Interviewer: What chemical problem does this site pose?

Designer: The target, a bacterial HEPN domain-containing protein, offers a mostly helical surface that mixes hydrophobic and charged side chains. A nanobody must cover the greasy parts without burying unpaired charges. All structures and outcomes here are computed, not measured.

Interviewer: Here are the sequences, each numbered sequentially rather than by an antibody scheme.

Target: MTSAYDRWSEQAHYDLKTAQAMMESGRYLYVLFCCQQSVEKMLKALIAQRTQEFPPRLHNLIRLADAAGIKLEEDMADFLRELSAYYIQTRYPEEIADLSSQVKDRAAQEILTKTEGVILWLSSMK

Starting nanobody: QVQLVESGGGLVQPGRSLRLSCAASGYTFSNKYLAWYRQAPGKQRELVASISGDGKANYADSVKGRFTISRDNGKNTVYLQMNSLKPEDTAVYYCNVVFKNYWGQGTQVTVSS

Predicted starting complex, target first:
Amino acid sequence: MTSAYDRWSEQAHYDLKTAQAMMESGRYLYVLFCCQQSVEKMLKALIAQRTQEFPPRLHNLIRLADAAGIKLEEDMADFLRELSAYYIQTRYPEEIADLSSQVKDRAAQEILTKTEGVILWLSSMK
Amino acid sequence: QVQLVESGGGLVQPGRSLRLSCAASGYTFSNKYLAWYRQAPGKQRELVASISGDGKANYADSVKGRFTISRDNGKNTVYLQMNSLKPEDTAVYYCNVVFKNYWGQGTQVTVSS
């Protein structure tokens, strides 16, 4: 029987692989979205494991880290705030146009690299 | 101006060890999240190991038990001890300040008989 942690973690890694595929395809807005989703689901995996409760229906990564009982270093917290903002920005057409003009190959790659580091860190906290 | 300089790479036979170093100038490593990445020819760069500001180390599954990341804040240097090297460890190794996205130029590690 697959644990709640395993189900959330598998989906988180699926989203990370999707972000990598979107990076290769030049779909940089989807890189941002999938990176945020990957971290969100990894945090939800930890919440389910640590609290034995269904994770909150939230997209704010700082609030999810708090719910998981995870202390964030300042630089990681800054990054999670940035990712949380990208989730919001990618939901509204007028925000998408602005974000698309600012997020290119290099910026998307940097976000993907940081996300890979976050996922590795969160996975080690199982 | 921030510079990260990797060293310690080379050609070694399978089963041998290497110790990589990465020294920073213009940036202080203390309390920073540091990582080693590697990139083999024709492959994407992959995370190998990371170390948090408080000293917690994390490793990719492919290197667990063989590689050890450490830091010496007095020398402003991060290390990667690589034991039991395999041909699949052949790559250019980069050190990185994760959340500042600072990268070195890389050091080549080649493992072949």

Taking that nanobody as the baseline, is substituting tyrosine 33 to tryptophan and phenylalanine 99 to glutamine deleterious to binding?

Designer: Yes, the prediction is deleterious. The binder's Tyr33, in CDR1, rests on target Trp121, and its Phe99, in CDR3, covers target Met76, Lys114 and Val118. The candidate has no reliable placement; added bulk or lost hydrophobic surface could be responsible.

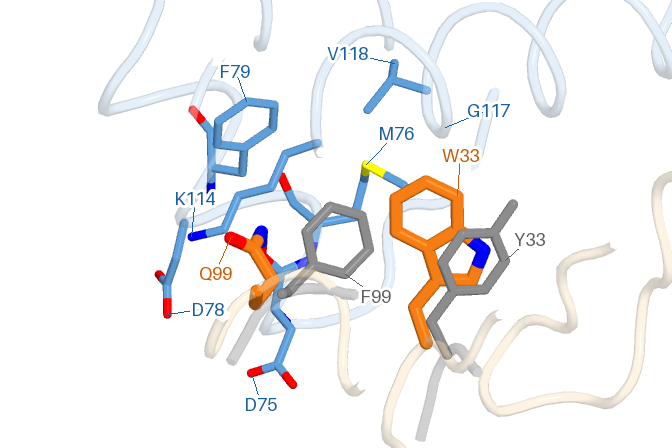
Tyrosine 33 to tryptophan and phenylalanine 99 to glutamine near target Met76 and Val118, with old side chains gray, new ones orange and target residues blue. In every panel, a dashed line is a polar contact in that particular model; the text counts only contacts that most of the models share.

Interviewer: I'm considering ordering glycine 53 to arginine with asparagine 101 to phenylalanine. Better or worse?

Designer: Worse; predicted binding drops. The binder's Gly53, in CDR2, has no steady contact, and its Asn101, in CDR3, grazes target Glu110 and Lys114. With both enlarged, the pose is too uncertain to reveal a cause.

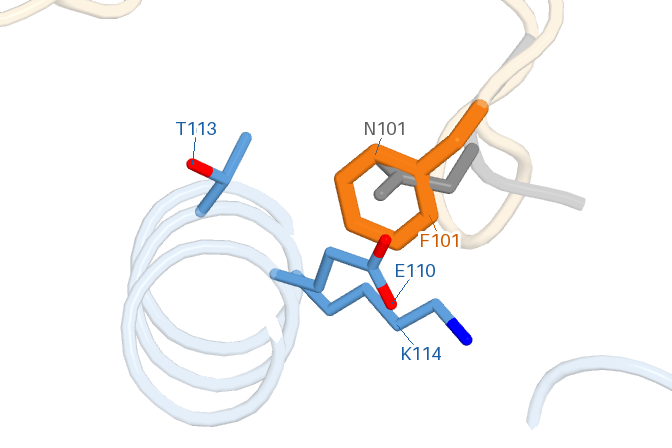
Asparagine 101 to phenylalanine beside target Glu110, Thr113 and Lys114.

Interviewer: Would tyrosine 59 to asparagine, phenylalanine 99 to tyrosine and asparagine 101 to glutamate hurt?

Designer: Yes, they're predicted to hurt, leaving no dependable pose. The binder's Tyr59 only brushes target Leu120. Its new Tyr99 might bring a hydroxyl into hydrophobic surroundings, and its Glu101 might repel target Glu110.

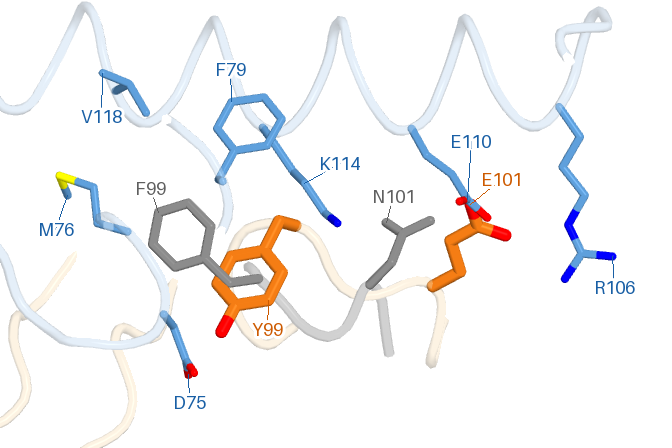
Phenylalanine 99 to tyrosine and asparagine 101 to glutamate, laid onto the earlier pose near target Met76, Glu110 and Lys114.

Interviewer: Would lysine 32 to serine, serine 50 to lysine and valine 98 to threonine compromise the hold?

Designer: Yes, likely compromising it. The binder's Lys32 has no stable partner, while its Ser50 and Val98 skim target Leu120 and Lys114 respectively. A charge near that leucine may be costly, but the candidate's placement is too doubtful to tell.

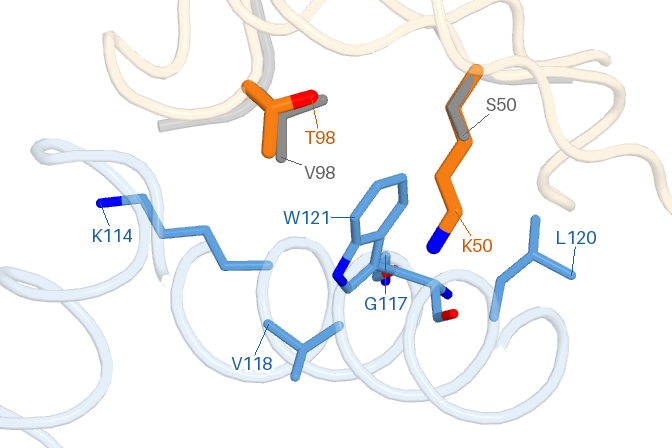
Serine 50 to lysine and valine 98 to threonine, laid onto the earlier pose near target Lys114, Leu120 and Trp121.

Interviewer: Claim: tyrosine 33 to phenylalanine with asparagine 58 to threonine binds about like the baseline. True or false?

Designer: False; it's predicted to bind better and becomes the baseline. Without the hydroxyl, the binder's Phe33 reaches target Met76 and Gly117 as well as Trp121. Its Thr58, in CDR2, extends from target Leu120 to Trp121 and Ser124, and its Lys32 forms a salt bridge with target Asp75. Both less polar side chains plausibly suit this greasy patch.

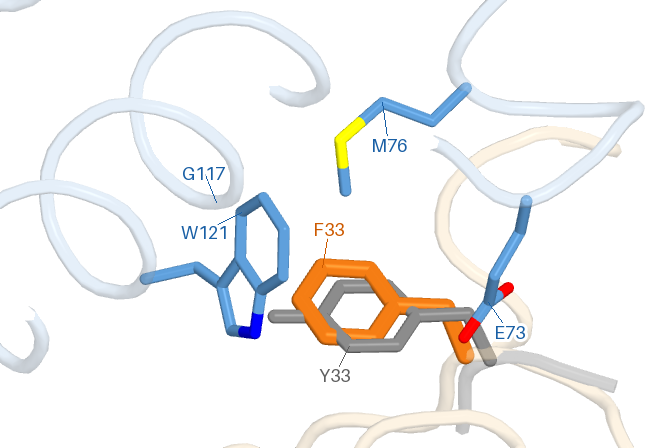
Tyrosine 33 to phenylalanine among target Met76, Gly117 and Trp121.

Interviewer: Suppose lysine 56 to alanine and phenylalanine 99 to arginine were introduced. What would happen?

Designer: Binding would probably weaken greatly, and no trustworthy pose emerges. In the baseline, the binder's Lys56 leans on target Ser124, and its Phe99 spans target Asp75, Met76, Phe79, Lys114 and Val118. Alanine shortens the first side chain, while arginine brings charge to a largely hydrophobic patch.

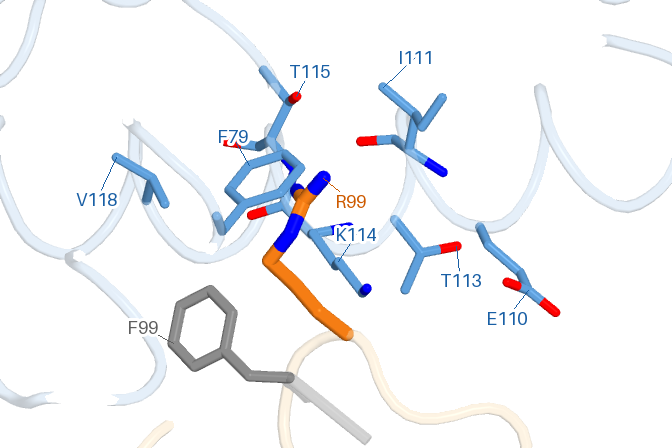
Phenylalanine 99 to arginine, laid onto the earlier pose near target Phe79, Lys114 and Val118.

Interviewer: Are serine 52 to histidine, threonine 58 to alanine and phenylalanine 99 to leucine deleterious together?

Designer: No, they're predicted to be advantageous, and all carry forward. The binder's His52, in CDR2, settles against target Trp121, which serine only grazed. Yet Ala58 keeps only target Leu120, Leu99 gives up target Lys114 and Val118, and the Lys32 salt bridge disappears. The contacts don't readily explain the gain.

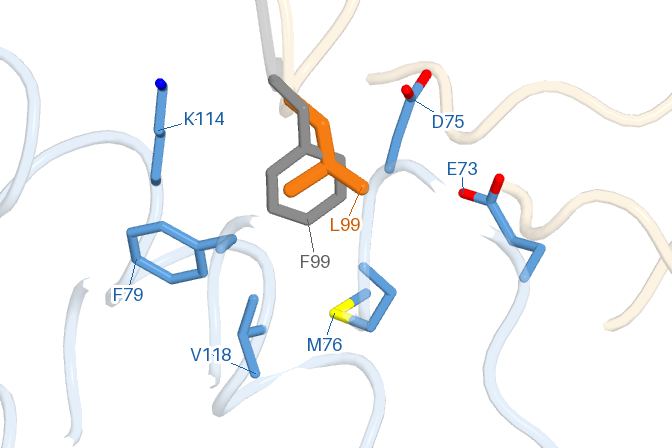
Phenylalanine 99 to leucine beside target Asp75, Met76 and Phe79.

Interviewer: If I order lysine 56 to histidine with leucine 99 to phenylalanine, is that better or worse?

Designer: Better; modelled binding improves, making this the baseline. The binder's Phe99 regains target Lys114 and Val118, presumably because the ring spans farther. Its His56 hydrogen-bonds to target Ser124, whose backbone the lysine engaged. Either substitution could supply the benefit.

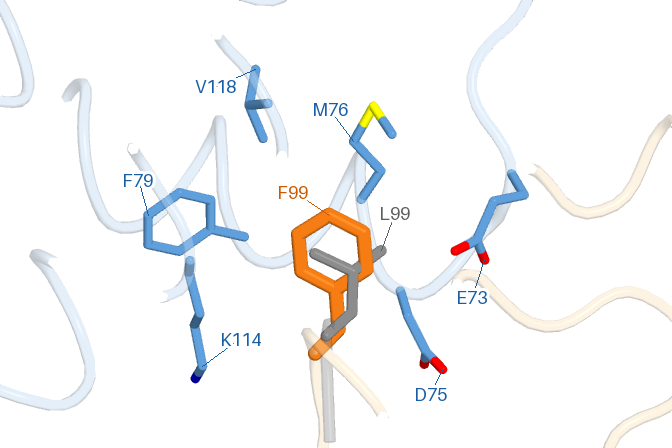
Leucine 99 to phenylalanine among target Met76, Phe79, Lys114 and Val118.

Interviewer: Would histidine 52 to alanine and alanine 57 to proline hurt how it sticks?

Designer: No, they should help, actually, and both stay. The binder's Ala52 only skims target Glu73 and Trp121, giving up histidine's packing, and its Pro57 grazes target Ser124 just as alanine does. Proline may stiffen CDR2 usefully, though the contacts offer no explanation.

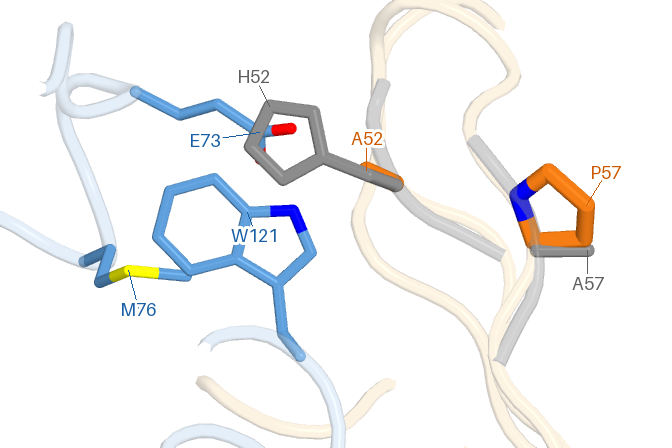
Histidine 52 to alanine and alanine 57 to proline, with target Glu73, Met76 and Trp121.

Interviewer: Would phenylalanine 33 to asparagine and proline 57 to asparagine compromise the hold?

Designer: Yes, severely, in the prediction. The binder's Asn33 merely brushes target Glu73 and Met76, abandoning the ring's contacts with Gly117 and Trp121. Asn57 remains peripheral, but the binder loses hydrogen bonds from Gly53 to target Glu73 and from His56 to target Ser124. A new salt bridge from its Lys100 to target Asp75 apparently can't compensate.

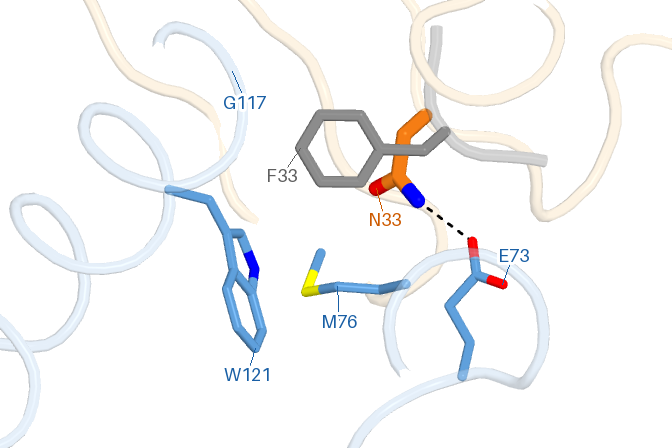
Phenylalanine 33 to asparagine near target Glu73, Met76, Gly117 and Trp121.

Interviewer: Claim: glycine 53 to asparagine with histidine 56 to tyrosine matches the baseline. True or false?

Designer: False; predicted binding is far worse. The binder's Asn53 touches target Glu73 without glycine's backbone hydrogen bond, and its Tyr56 bonds to the backbone of target Ser124. Its Phe33 loses target Gly117, suggesting that the bulkier loop shifts the fit.

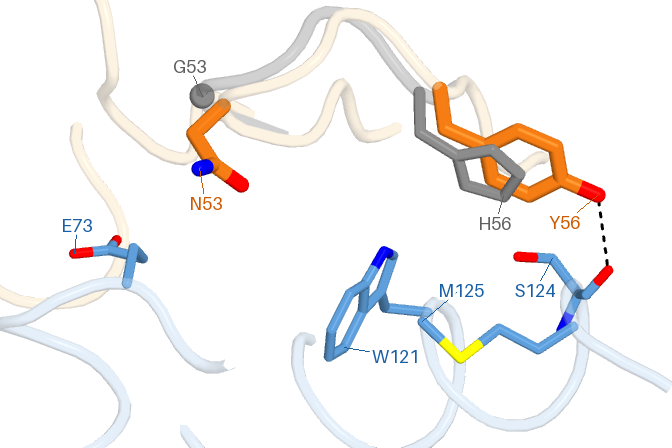
Glycine 53 to asparagine and histidine 56 to tyrosine near target Glu73, Trp121 and Ser124.

Interviewer: Suppose we introduce phenylalanine 33 to isoleucine and phenylalanine 99 to tryptophan?

Designer: Binding would probably fall sharply. Both binder rings, which meet target Met76, are replaced, and the candidate has no credible placement. The replacements are still hydrophobic, so shape probably matters too.

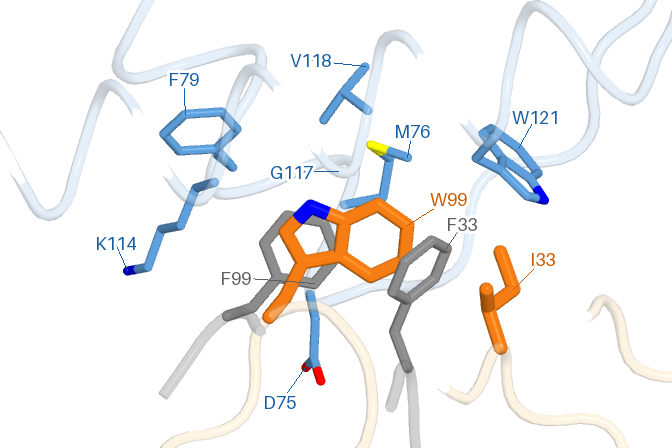
Phenylalanine 33 to isoleucine and phenylalanine 99 to tryptophan around target Met76, Val118 and Trp121.

Interviewer: Is alanine 52 to serine with asparagine 101 to glycine deleterious?

Designer: No, it's computed to be neutral, so the baseline stands. The binder's Ser52 stays marginal, and its Gly101 loses asparagine's hydrogen bond to target Glu110. New links, from binder Arg45 to target Thr113 and binder Lys100 to target Asp75, may offset that.

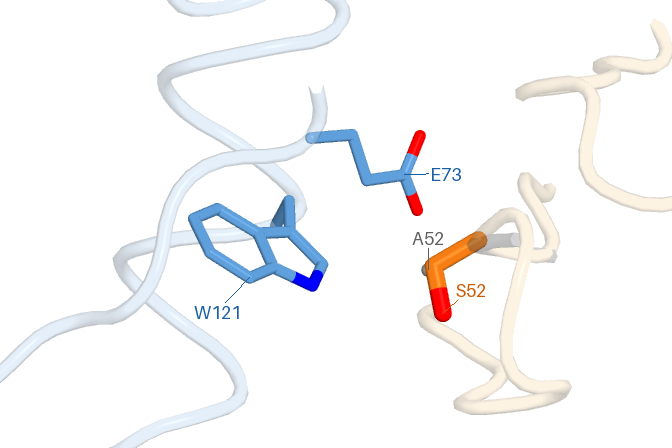
Alanine 52 to serine beside target Glu73 and Trp121.

Interviewer: Would an order for glycine 53 to arginine with phenylalanine 99 to methionine bring better or worse binding?

Designer: Much worse, by prediction. The binder's Arg53 forms salt bridges with target Glu73 and Asp75, replacing the backbone hydrogen bond. Its Met99 misses target Val118, and its Val98 comes off target Lys114. Exposed charge pairs may be poor payment for those losses.

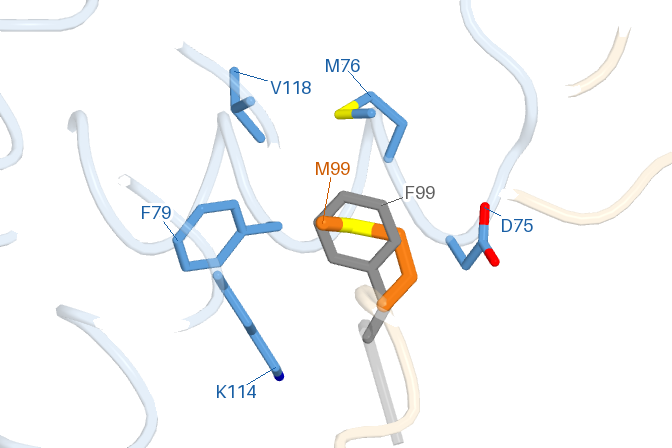
Phenylalanine 99 to methionine among target Met76, Phe79, Lys114 and Val118.

Interviewer: Would asparagine 31 to aspartate and tyrosine 59 to glutamine hurt?

Designer: No, likely no real effect, and neither is kept. Before and after, these binder positions only graze target Glu73 and Leu120 respectively, so they probably contribute little.

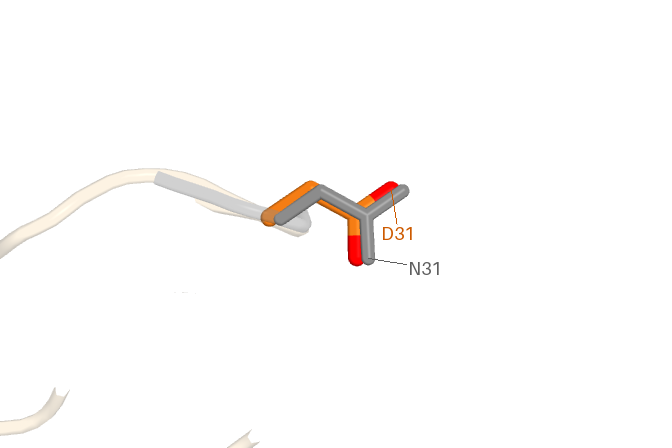
Asparagine 31 to aspartate, with no target residue close enough to be drawn.

Interviewer: Would glycine 53 to serine and valine 98 to alanine compromise the hold?

Designer: Yes, the expected hold loosens. The binder's Ser53 keeps the backbone bond to target Glu73 and adds another, but its Ala98 no longer reaches target Lys114. Its framework Tyr37 loses a hydrogen bond to target Thr113, and its Phe33 leaves target Gly117. The binder may be seated differently, despite new salt bridges to target Asp75.

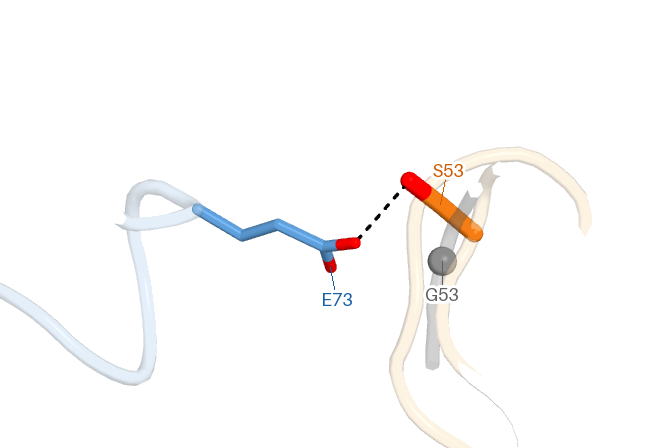
Glycine 53 to serine beside target Glu73.

Interviewer: Claim: phenylalanine 33 to leucine with phenylalanine 99 to leucine equals the baseline. True or false?

Designer: False; it's modelled to bind worse. The binder's Leu33 retains only target Trp121, its Leu99 loses target Lys114 and Val118, and its Gly53 stops bonding to target Glu73. The smaller side chains seem to leave the patch underfilled.

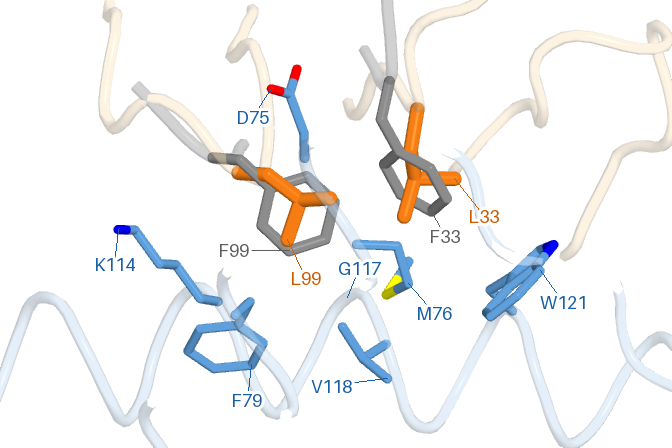
Phenylalanine 33 and phenylalanine 99 each to leucine, near target Met76, Val118 and Trp121.

Interviewer: Suppose we introduce phenylalanine 33 to leucine and phenylalanine 99 to isoleucine?

Designer: Probably little change from the baseline, which stays. The binder's Leu33 again keeps only target Trp121. Its Ile99 covers target Asp75, Met76 and Phe79, as leucine does, but adds a backbone hydrogen bond to target Lys114. Only position 99 differs from the previous candidate, so isoleucine is favored over leucine here, perhaps through that bond or a new salt bridge from binder Lys32 to target Glu73.

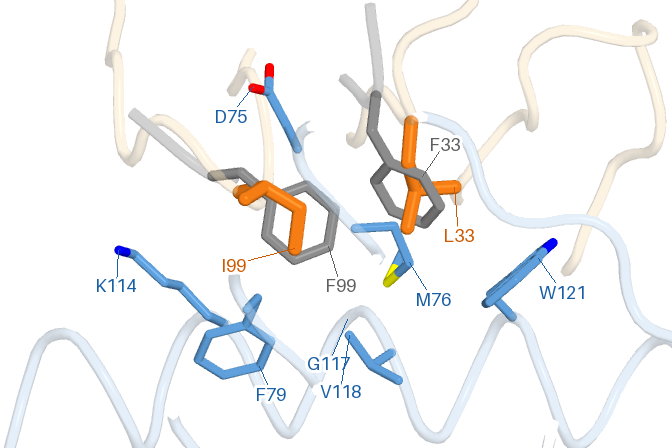
Phenylalanine 33 to leucine and phenylalanine 99 to isoleucine, near target Met76, Lys114 and Trp121.

Interviewer: Which design comes out best?

Designer: The baseline carrying Phe33, Ala52, His56, Pro57 and Ala58, with Phe99 restored. It has a confidently modelled interface and is predicted to bind far better than the start.

Its sequence is: QVQLVESGGGLVQPGRSLRLSCAASGYTFSNKFLAWYRQAPGKQRELVASIAGDGHPAYADSVKGRFTISRDNGKNTVYLQMNSLKPEDTAVYYCNVVFKNYWGQGTQVTVSS

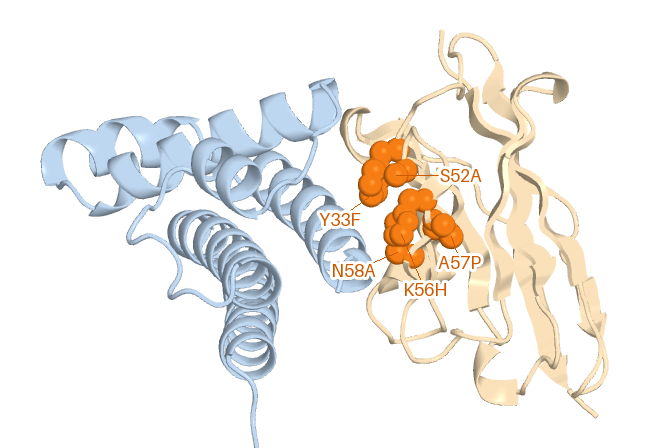
The whole final complex, target pale blue and binder pale orange, with side chains that differ from the start as orange spheres.

Interviewer: What does this target want from a binder?

Designer: The predictions favor two well-fitted hydrophobic side chains: binder Phe33 against target Met76, Gly117 and Trp121, and binder Phe99 across target Met76, Phe79, Lys114 and Val118. Leu33 with Ile99 is a comparable alternative. In support, the binder's Leu47 and Ala58 cover target Leu120, its Val98 meets target Lys114, and its Tyr37 and Trp103 rest on target Thr113.

In CDR2, they favor Gly53 with its backbone bond to target Glu73, His56 bonding to target Ser124, and Ala52 together with Pro57. Binder positions 31, 59 and 101 look more tolerant.

They disfavor candidates with tryptophan or strongly polar residues at 33 or 99, or any tested replacement for Gly53, although those substitutions always come with others. Extra salt bridges to the target's acidic edge are no dependable substitute for hydrophobic fit.